A binder at this site has to satisfy greasy and charged groups at once. The target, a DUF4325 domain-containing protein from the Terrabacteria group, presents a mostly helical surface where hydrophobic side chains lie among acids, bases and tyrosines. Covering the hydrophobic ones releases water, but a polar group covered along with them needs a new partner. All structures and binding effects described here are computed, and none is measured.

The target sequence is: MSNNEIKINIYNEVGGSAAVSDTDGQKVFEKINKALKAGNSVLLDFVNIDMVISAFLNTAVGQLYKENYSVEFLRSNVKTTNMKKDDWDILATVLKRAKEYYQNPEYREKLDEALKEELDNG

The starting binder, a nanobody, is: QVQLQESGGGLVQPGGSLRLSCAASGRIFEIIEASWFRQAPGKEREFVATANWGVGRTFYADSVQGRFTVSRDNAKNTVYLQMNSLKPEDTAVYYCAIAPLFSESGEFIYWGQGTQVTVSS

Folding the sequences together gives this model.
Amino acid sequence: MSNNEIKINIYNEVGGSAAVSDTDGQKVFEKINKALKAGNSVLLDFVNIDMVISAFLNTAVGQLYKENYSVEFLRSNVKTTNMKKDDWDILATVLKRAKEYYQNPEYREKLDEALKEELDNG
Amino acid sequence: QVQLQESGGGLVQPGGSLRLSCAASGRIFEIIEASWFRQAPGKEREFVATANWGVGRTFYADSVQGRFTVSRDNAKNTVYLQMNSLKPEDTAVYYCAIAPLFSESGEFIYWGQGTQVTVSS
Repeated sequence: MSNNEIKINIYNEVGGSAAVSDTDGQKVFEKINKALKAGNSVLLDFVNIDMVISAFLNTAVGQLYKENYSVEFLRSNVKTTNMKKDDWDILATVLKRAKEYYQNPEYREKLDEALKEELDNG
Repeated sequence: QVQLQESGGGLVQPGGSLRLSCAASGRIFEIIEASWFRQAPGKEREFVATANWGVGRTFYADSVQGRFTVSRDNAKNTVYLQMNSLKPEDTAVYYCAIAPLFSESGEFIYWGQGTQVTVSS
């Protein structure tokens, strides 16, 4: 049984020091998903990355929460390294929102209603 | 449906200023992060600027550092790109992008339609 950890070098995948494209995010997502379906874990290596934005992180990692994986499985099998503090904080927000939105239908309904009320009052 | 509409583009002389606006409508919560991109004729779309108000961070492409500023007006659900000291090289269609947003469709980024900025004598 392979416990191989597939290392994905983000700098190589995005072609530079800025992870700012949803197209690059989709490429990374597909590599993660392929590795997980083959029974491997994944290490996302952010060495030499100076900047990430939520669009990249939502597409690359947040999208996994729409797939048929448990939160516990993703936490155990998709890890990061060499992330700067601010980038990690952005990722944490992305993952919190993905988990809350896809794992709690009642929370999603309450958020939708609150947003509707704010638009009506605006 | 979340819709983004840019405005404020136009023709300006080198050294001039413009302020682009990006107004979001539809079902969104507070804008936490916004990014600006541009695409000149015959070129690929390139990153210009981003701000993340959740972590208090902004980042600018080297080509615009010190000349452009991203800001937000929470009450109007609008983000801005203030562009100063404009150069002919800044000529492009400018797009705003907002993510993450709550969306029933599962979209991870919403793009505006673009606004033309032309810097010419």

Residues are numbered sequentially along each chain, not by an antibody convention. The binder meets the target through its three variable loops, CDR1, CDR2 and CDR3, and part of its framework. Each variant makes two replacements in the running best, which is initially the starting binder.

Variant 1 combines T50L in CDR2 with F108L in CDR3. T50 rests against target M51 and I53, and F108 against target N58. The pair is predicted to be strongly affinity-reducing. The variant finds no reliable placement on the target, so its contacts cannot be read. Leucine may crowd the threonine's space or poorly imitate the flat ring.

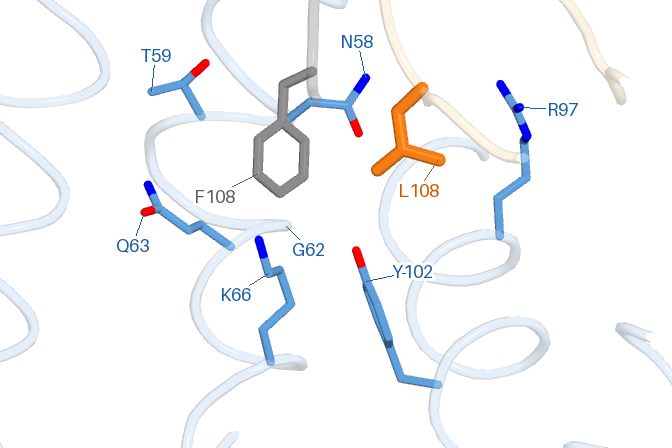
F108L, laid onto the earlier design's pose near target N58, R97 and Y102, with the old side chain gray, the new one orange and target residues blue. In every panel, a dashed line is a polar contact in that particular model; the text follows the consensus of the predictions, so the two can differ.

Variant 2 makes E30R in CDR1, where the glutamate has no lasting target contact, and A99D in CDR3, where the alanine grazes target S54. The pair appears beneficial to predicted binding and becomes the running best. R30 also stays clear, but D99 hydrogen-bonds to S54 and forms a salt bridge with target R97. A carboxylate serving two polar partners is the likelier source of the gain.

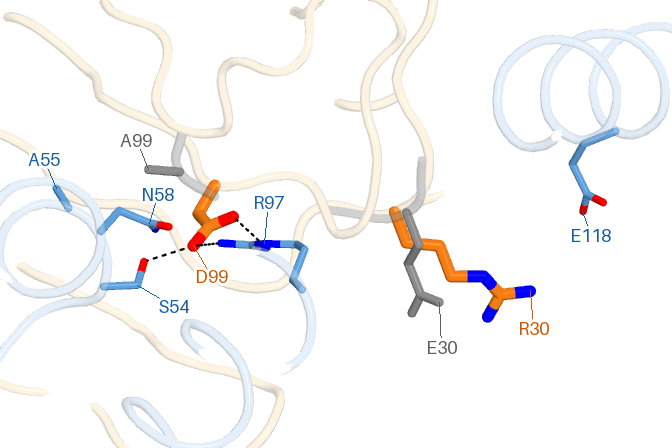
A99D and E30R, with target S54, N58, R97 and E118.

Variant 3 replaces two phenylalanines, through F29N and F102V. F29 lies against target L115 and F102 against target L111. By the model's reckoning, it binds about as well as the running best, which stays. N29 only brushes the target, but V102 reaches both leucines and binder R27 settles against L115. These substitute hydrophobic contacts may offset the lost rings.

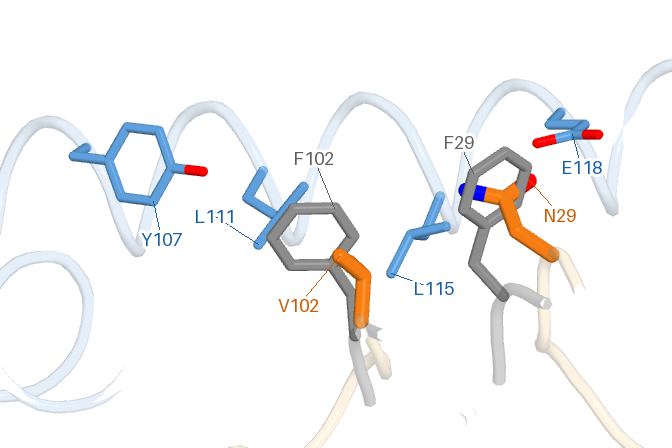
F102V and F29N, with target L111, L115 and E118.

Variant 4 carries D99S and S103I in CDR3. D99 engages target S54 and R97, while S103 skims target Y101 and L115. Benchmarked against the running best, it ranks about equally for predicted binding and is set aside. S99 keeps a hydrogen bond to R97. I103 lies against R97 and Y101, and its backbone bonds to target Y107, perhaps compensating for the lost salt bridge.

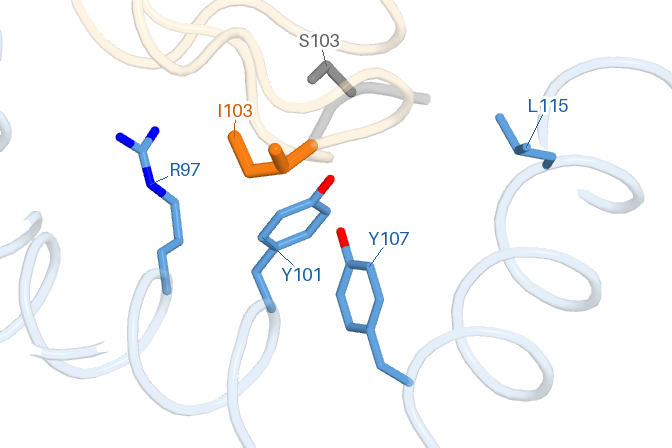
S103I, with target R97, Y101 and Y107.

Variant 5 makes L101W and F108M. L101 grazes target R97, whereas F108 in the running best contacts target N58, R97, Y101 and Y102. The prediction classes the pair as affinity-reducing. W101 makes only glancing contacts, and M108 retains just N58 and Y102. A flexible methionine probably covers this patch less well than a broad ring.

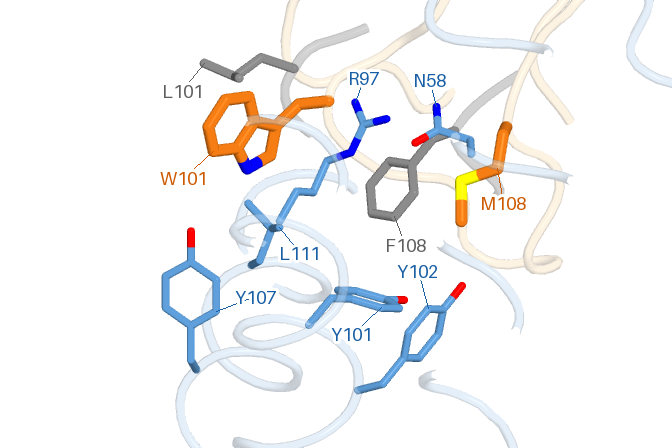
F108M and L101W, with target N58, R97, Y101 and Y102.

Variant 6 pairs R57S in CDR2 with I109V in CDR3. R57 hydrogen-bonds to the backbone of target V52 and forms a salt bridge with target D87, while I109 rests on target A55. The pair appears detrimental to modelled binding. V109 keeps A55 and adds target N58, but S57 merely brushes target D86. Losing both of the arginine's polar links is the likelier cost.

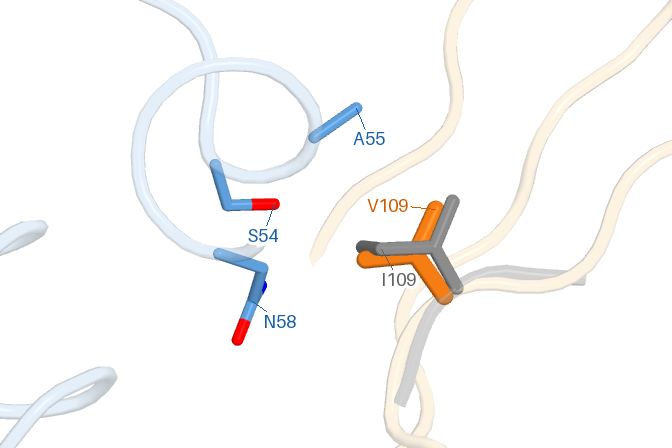
I109V, with target S54, A55 and N58.

Variant 7 makes R27K in CDR1 and I109E. Here R27 lies along target K116 and L119, and I109 contacts target A55. By the model's reckoning, this is a much weaker binder than the running best. K27 hardly reaches L119. E109 still meets A55 but brings its negative charge close to target D22, so repulsion may compound the lost packing.

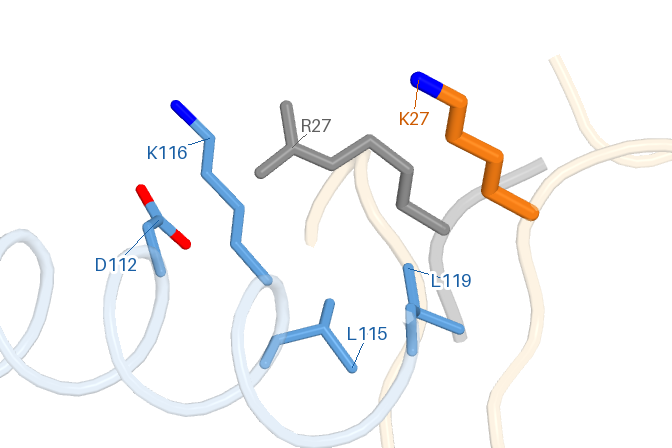
R27K, with target L115, K116 and L119.

Variant 8 introduces P100K and L101R in CDR3. P100 has no persistent contact in the running best, and L101 just reaches target R97. The variant ranks about level for predicted binding and is not kept. The K100 backbone bonds to R97, while R101 forms a salt bridge with target E100 but approaches target K96. Attraction and repulsion may roughly cancel.

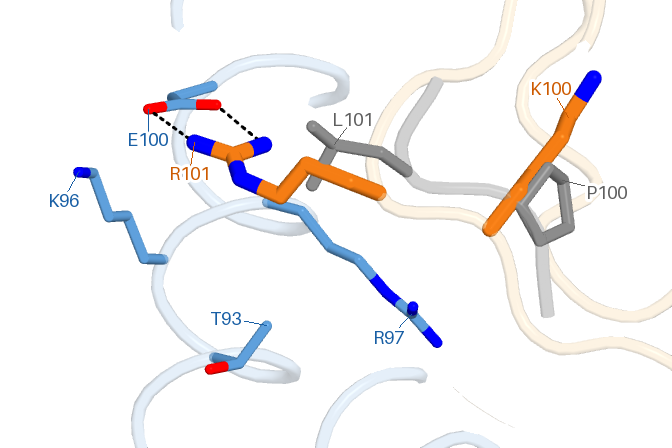
L101R and P100K, with target K96, R97 and E100.

Variant 9 places two tyrosines in CDR1, F29Y and I32Y. F29 contacts target L115, and I32 lightly touches target T93 and R97. The pair is predicted to be strongly affinity-enhancing and becomes the running best. Y29 makes no stable contact, but Y32 both lies against T93 and hydrogen-bonds to it. Threonine offers a methyl and a hydroxyl, and tyrosine can complement both, which suggests that position 32 supplies the gain.

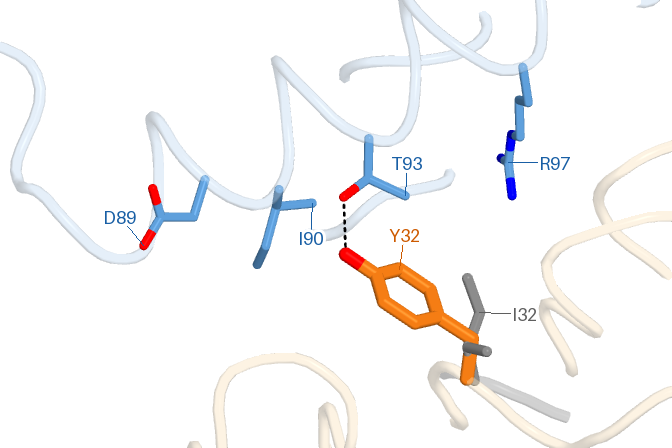
I32Y, with target I90, T93 and R97.

Variant 10 makes E33R in CDR1 and D99Y. E33 lies against target I53 and S54, hydrogen-bonding to both the side chain and backbone of S54, and D99 links S54 and target R97. The pair appears highly detrimental to predicted binding. No dependable pose emerges. Removing both carboxylates plausibly strips S54 of its partners, and the larger side chains may not fit.

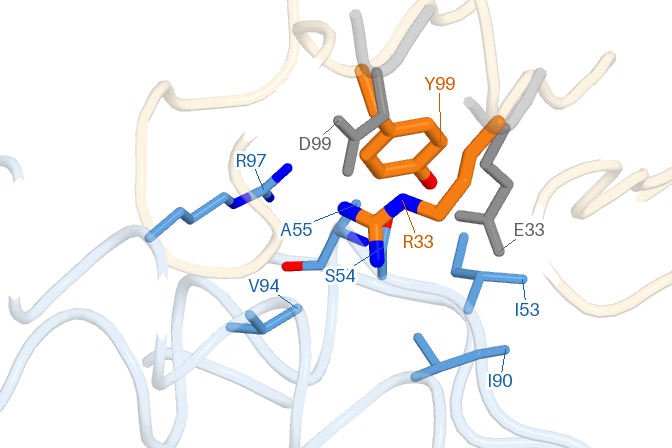
E33R and D99Y, laid onto the earlier design's pose near target I53, S54 and R97.

Variant 11 combines F59L in CDR2 with P100D. F59 rests on target M51, while P100 makes no lasting contact. By the model's reckoning, it binds more strongly and becomes the running best. L59 keeps M51, and D100 only grazes target R97. Elsewhere, binder Y29 gains target L111 and binder W111 gains target D22, while binder F108 loses target N58, among other exchanges. The new side chains' own contacts do not explain the improvement.

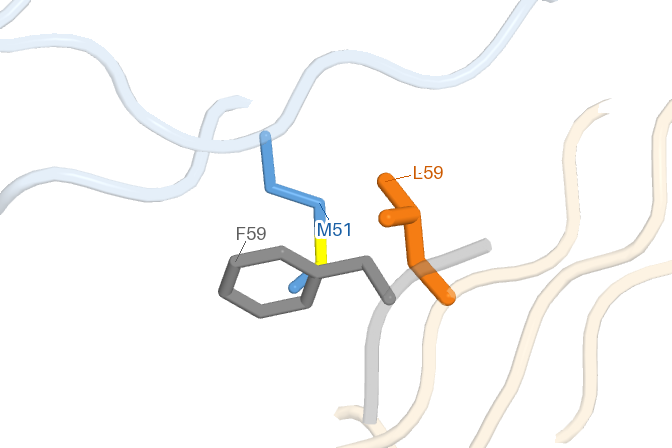
F59L, with target M51.

Variant 12 makes Y32R and S103F. Y32 contacts and hydrogen-bonds to target T93, and S103 has a backbone hydrogen bond to target Y107. Benchmarked against the running best, it ranks far lower for predicted binding. The pose shifts, and although F103 meets target Y101, both hydrogen bonds disappear. R32 sits near target R97, where repulsion probably adds to the loss.

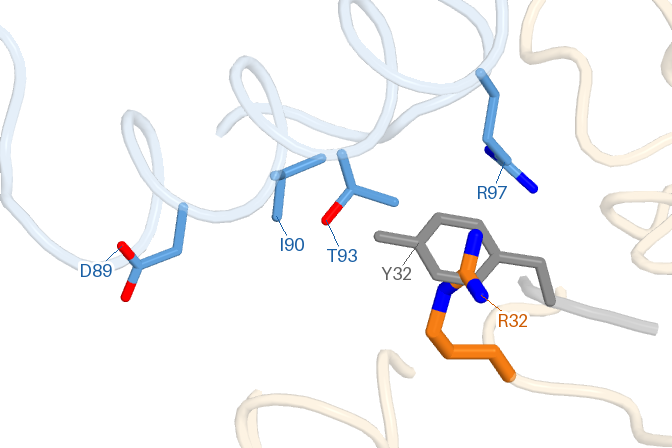
Y32R, with target I90, T93 and R97.

Variant 13 carries L101F and G106R in CDR3. L101 skims target T93 and R97, and G106 has backbone hydrogen bonds to target Y101 and Y102. The computed verdict is affinity-reducing. F101 gains packing with T93, and R106 contacts Y102 and keeps that bond, but both R106 and binder S105 lose their bonds to Y101. Glycine may permit a loop shape that a long side chain disturbs.

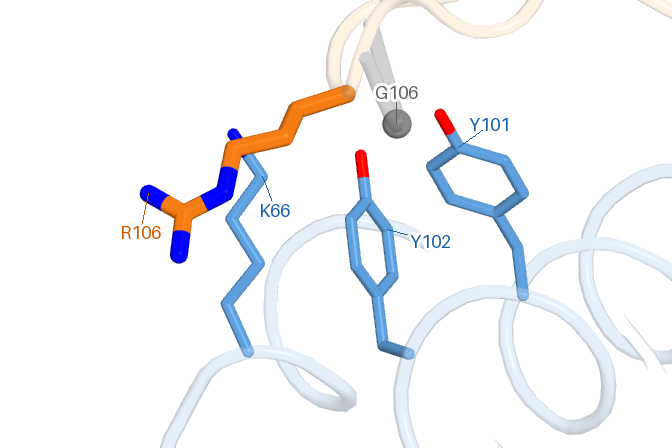
G106R, with target K66, Y101 and Y102.

Variant 14 introduces two glycines, N52G in CDR2 and S105G in CDR3. N52 lies against target I90, and S105 has a backbone hydrogen bond to target Y101. The pair appears highly detrimental to modelled binding. G105 keeps its bond, but G52 loses I90, the pose shifts, and binder Y32 leaves target T93. New contacts elsewhere do not compensate. N52 may help seat the binder, though added flexibility could also matter.

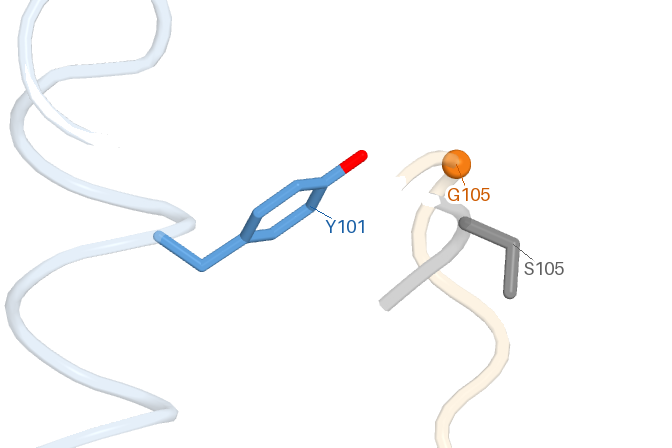
S105G, with target Y101.

Variant 15 makes F108E and I109T. F108 now rests on target R97, and I109 on target A55 and N58. By the model's reckoning, it binds much more weakly than the running best. E108 forms no salt bridge with R97 and only brushes N58, while T109 retains A55 alone. Binder D99 gains a hydrogen bond to N58, but this stretch seems to need nonpolar bulk more.

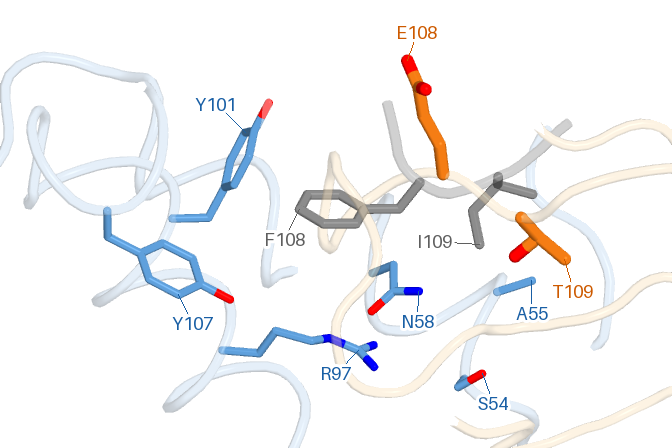
I109T and F108E, with target A55, N58 and R97.

Variant 16 pairs S103Y with G106L. S103 has a backbone bond to target Y107, and G106 has backbone bonds to target Y101 and Y102. The variant ranks far below the running best for predicted binding. Y103 finds no stable partner, L106 simply leans on Y101, and those bonds all vanish. The added bulk probably keeps the loop's backbone from its partners.

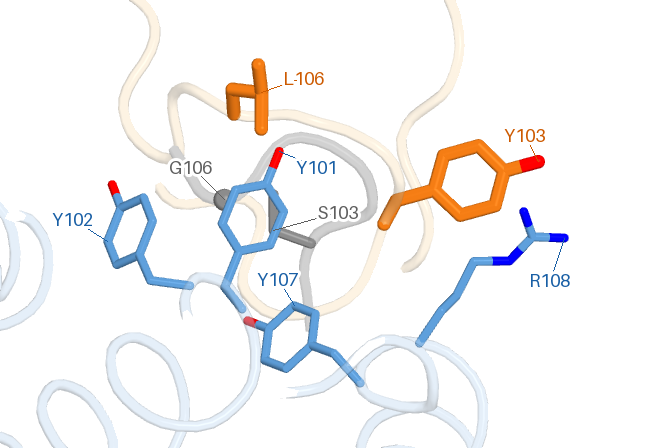
G106L and S103Y, with target Y101, Y102 and Y107.

Variant 17 makes R27V and S103I. R27 now lies against target L115, and S103 bonds through its backbone to target Y107. The pair is predicted to be strongly affinity-reducing. V27 loses the target, I103 only grazes target Y101, and the backbone bonds at binder positions 103 and 105 disappear. S103I was tolerated in variant 4, so either R27V bears much of the cost or the isoleucine's effect depends on its surroundings.

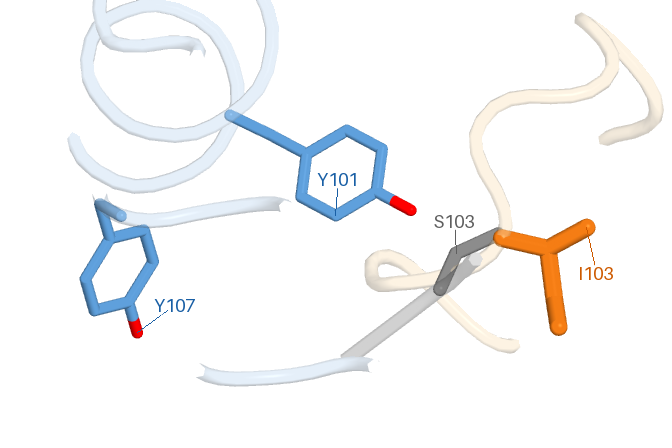
S103I, with target Y101 and Y107.

Variant 18 introduces D99A and F108A. D99 holds target S54 and R97 through its carboxylate, and F108 lies against R97. The pair appears highly detrimental to predicted binding. Both alanines make only faint contacts. R97 loses a counter-charge and a covering ring together, which probably accounts for the fall, though the two shares cannot be separated.

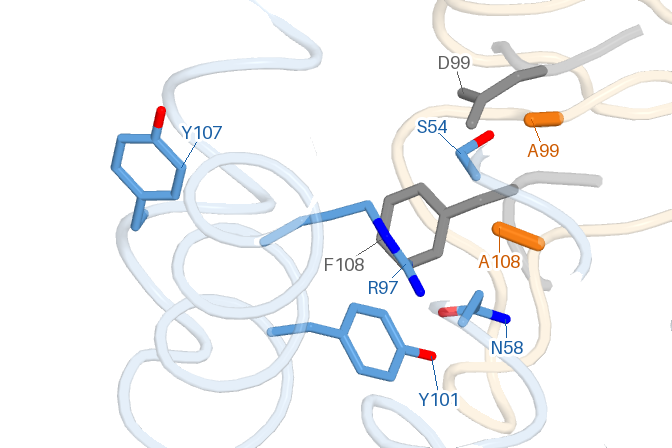
F108A and D99A, with target S54, N58 and R97.

The best design overall is variant 11, carrying F29Y, E30R, I32Y, F59L, A99D and P100D. It is predicted to bind far better than the starting nanobody, and its interface is modelled with confidence.

Its sequence is: QVQLQESGGGLVQPGGSLRLSCAASGRIYRIYEASWFRQAPGKEREFVATANWGVGRTLYADSVQGRFTVSRDNAKNTVYLQMNSLKPEDTAVYYCAIDDLFSESGEFIYWGQGTQVTVSS

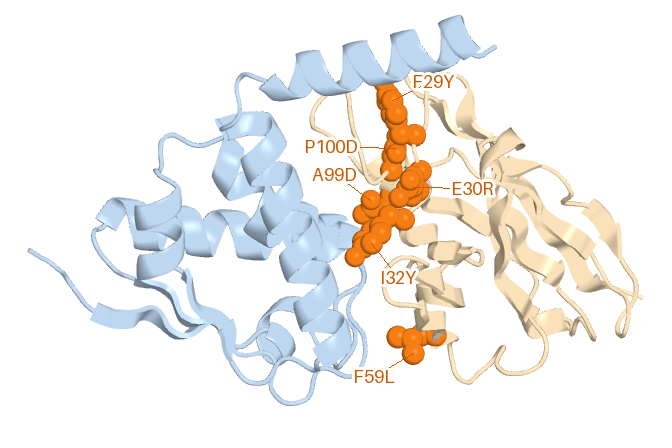
The final complex, with the target pale blue, the binder pale orange and side chains that differ from the start as orange spheres.

Because replacements come in pairs, preferences at single positions remain inferences. The predictions favor a binder with matched polar partners: carboxylates at 33 and 99 for target S54 and R97, arginine at 57 for target D87 and the V52 backbone, and tyrosine at 32 for target T93. Serine at 99 is tolerated in one pairing.

Around these, the predictions favor phenylalanine at 108 against target R97, isoleucine at 109 against target A55 and N58, asparagine at 52 beside target I90, and arginine at 27 along target L115. Binder F37, F47, T50 and L59 cover the hydrophobic patch of target V20, M51 and I53, although the framework residues go untested. Small residues at 103 and especially glycine at 106 seem to let the CDR3 backbone bond to target Y101, Y102 and Y107. Binder positions 29, 100 and 102 look more permissive.

The predictions disfavor a positive charge at 32 beside target R97, a negative charge at 109 beside target D22, loss of the ring at 108, and added bulk that trades backbone hydrogen bonds for packing.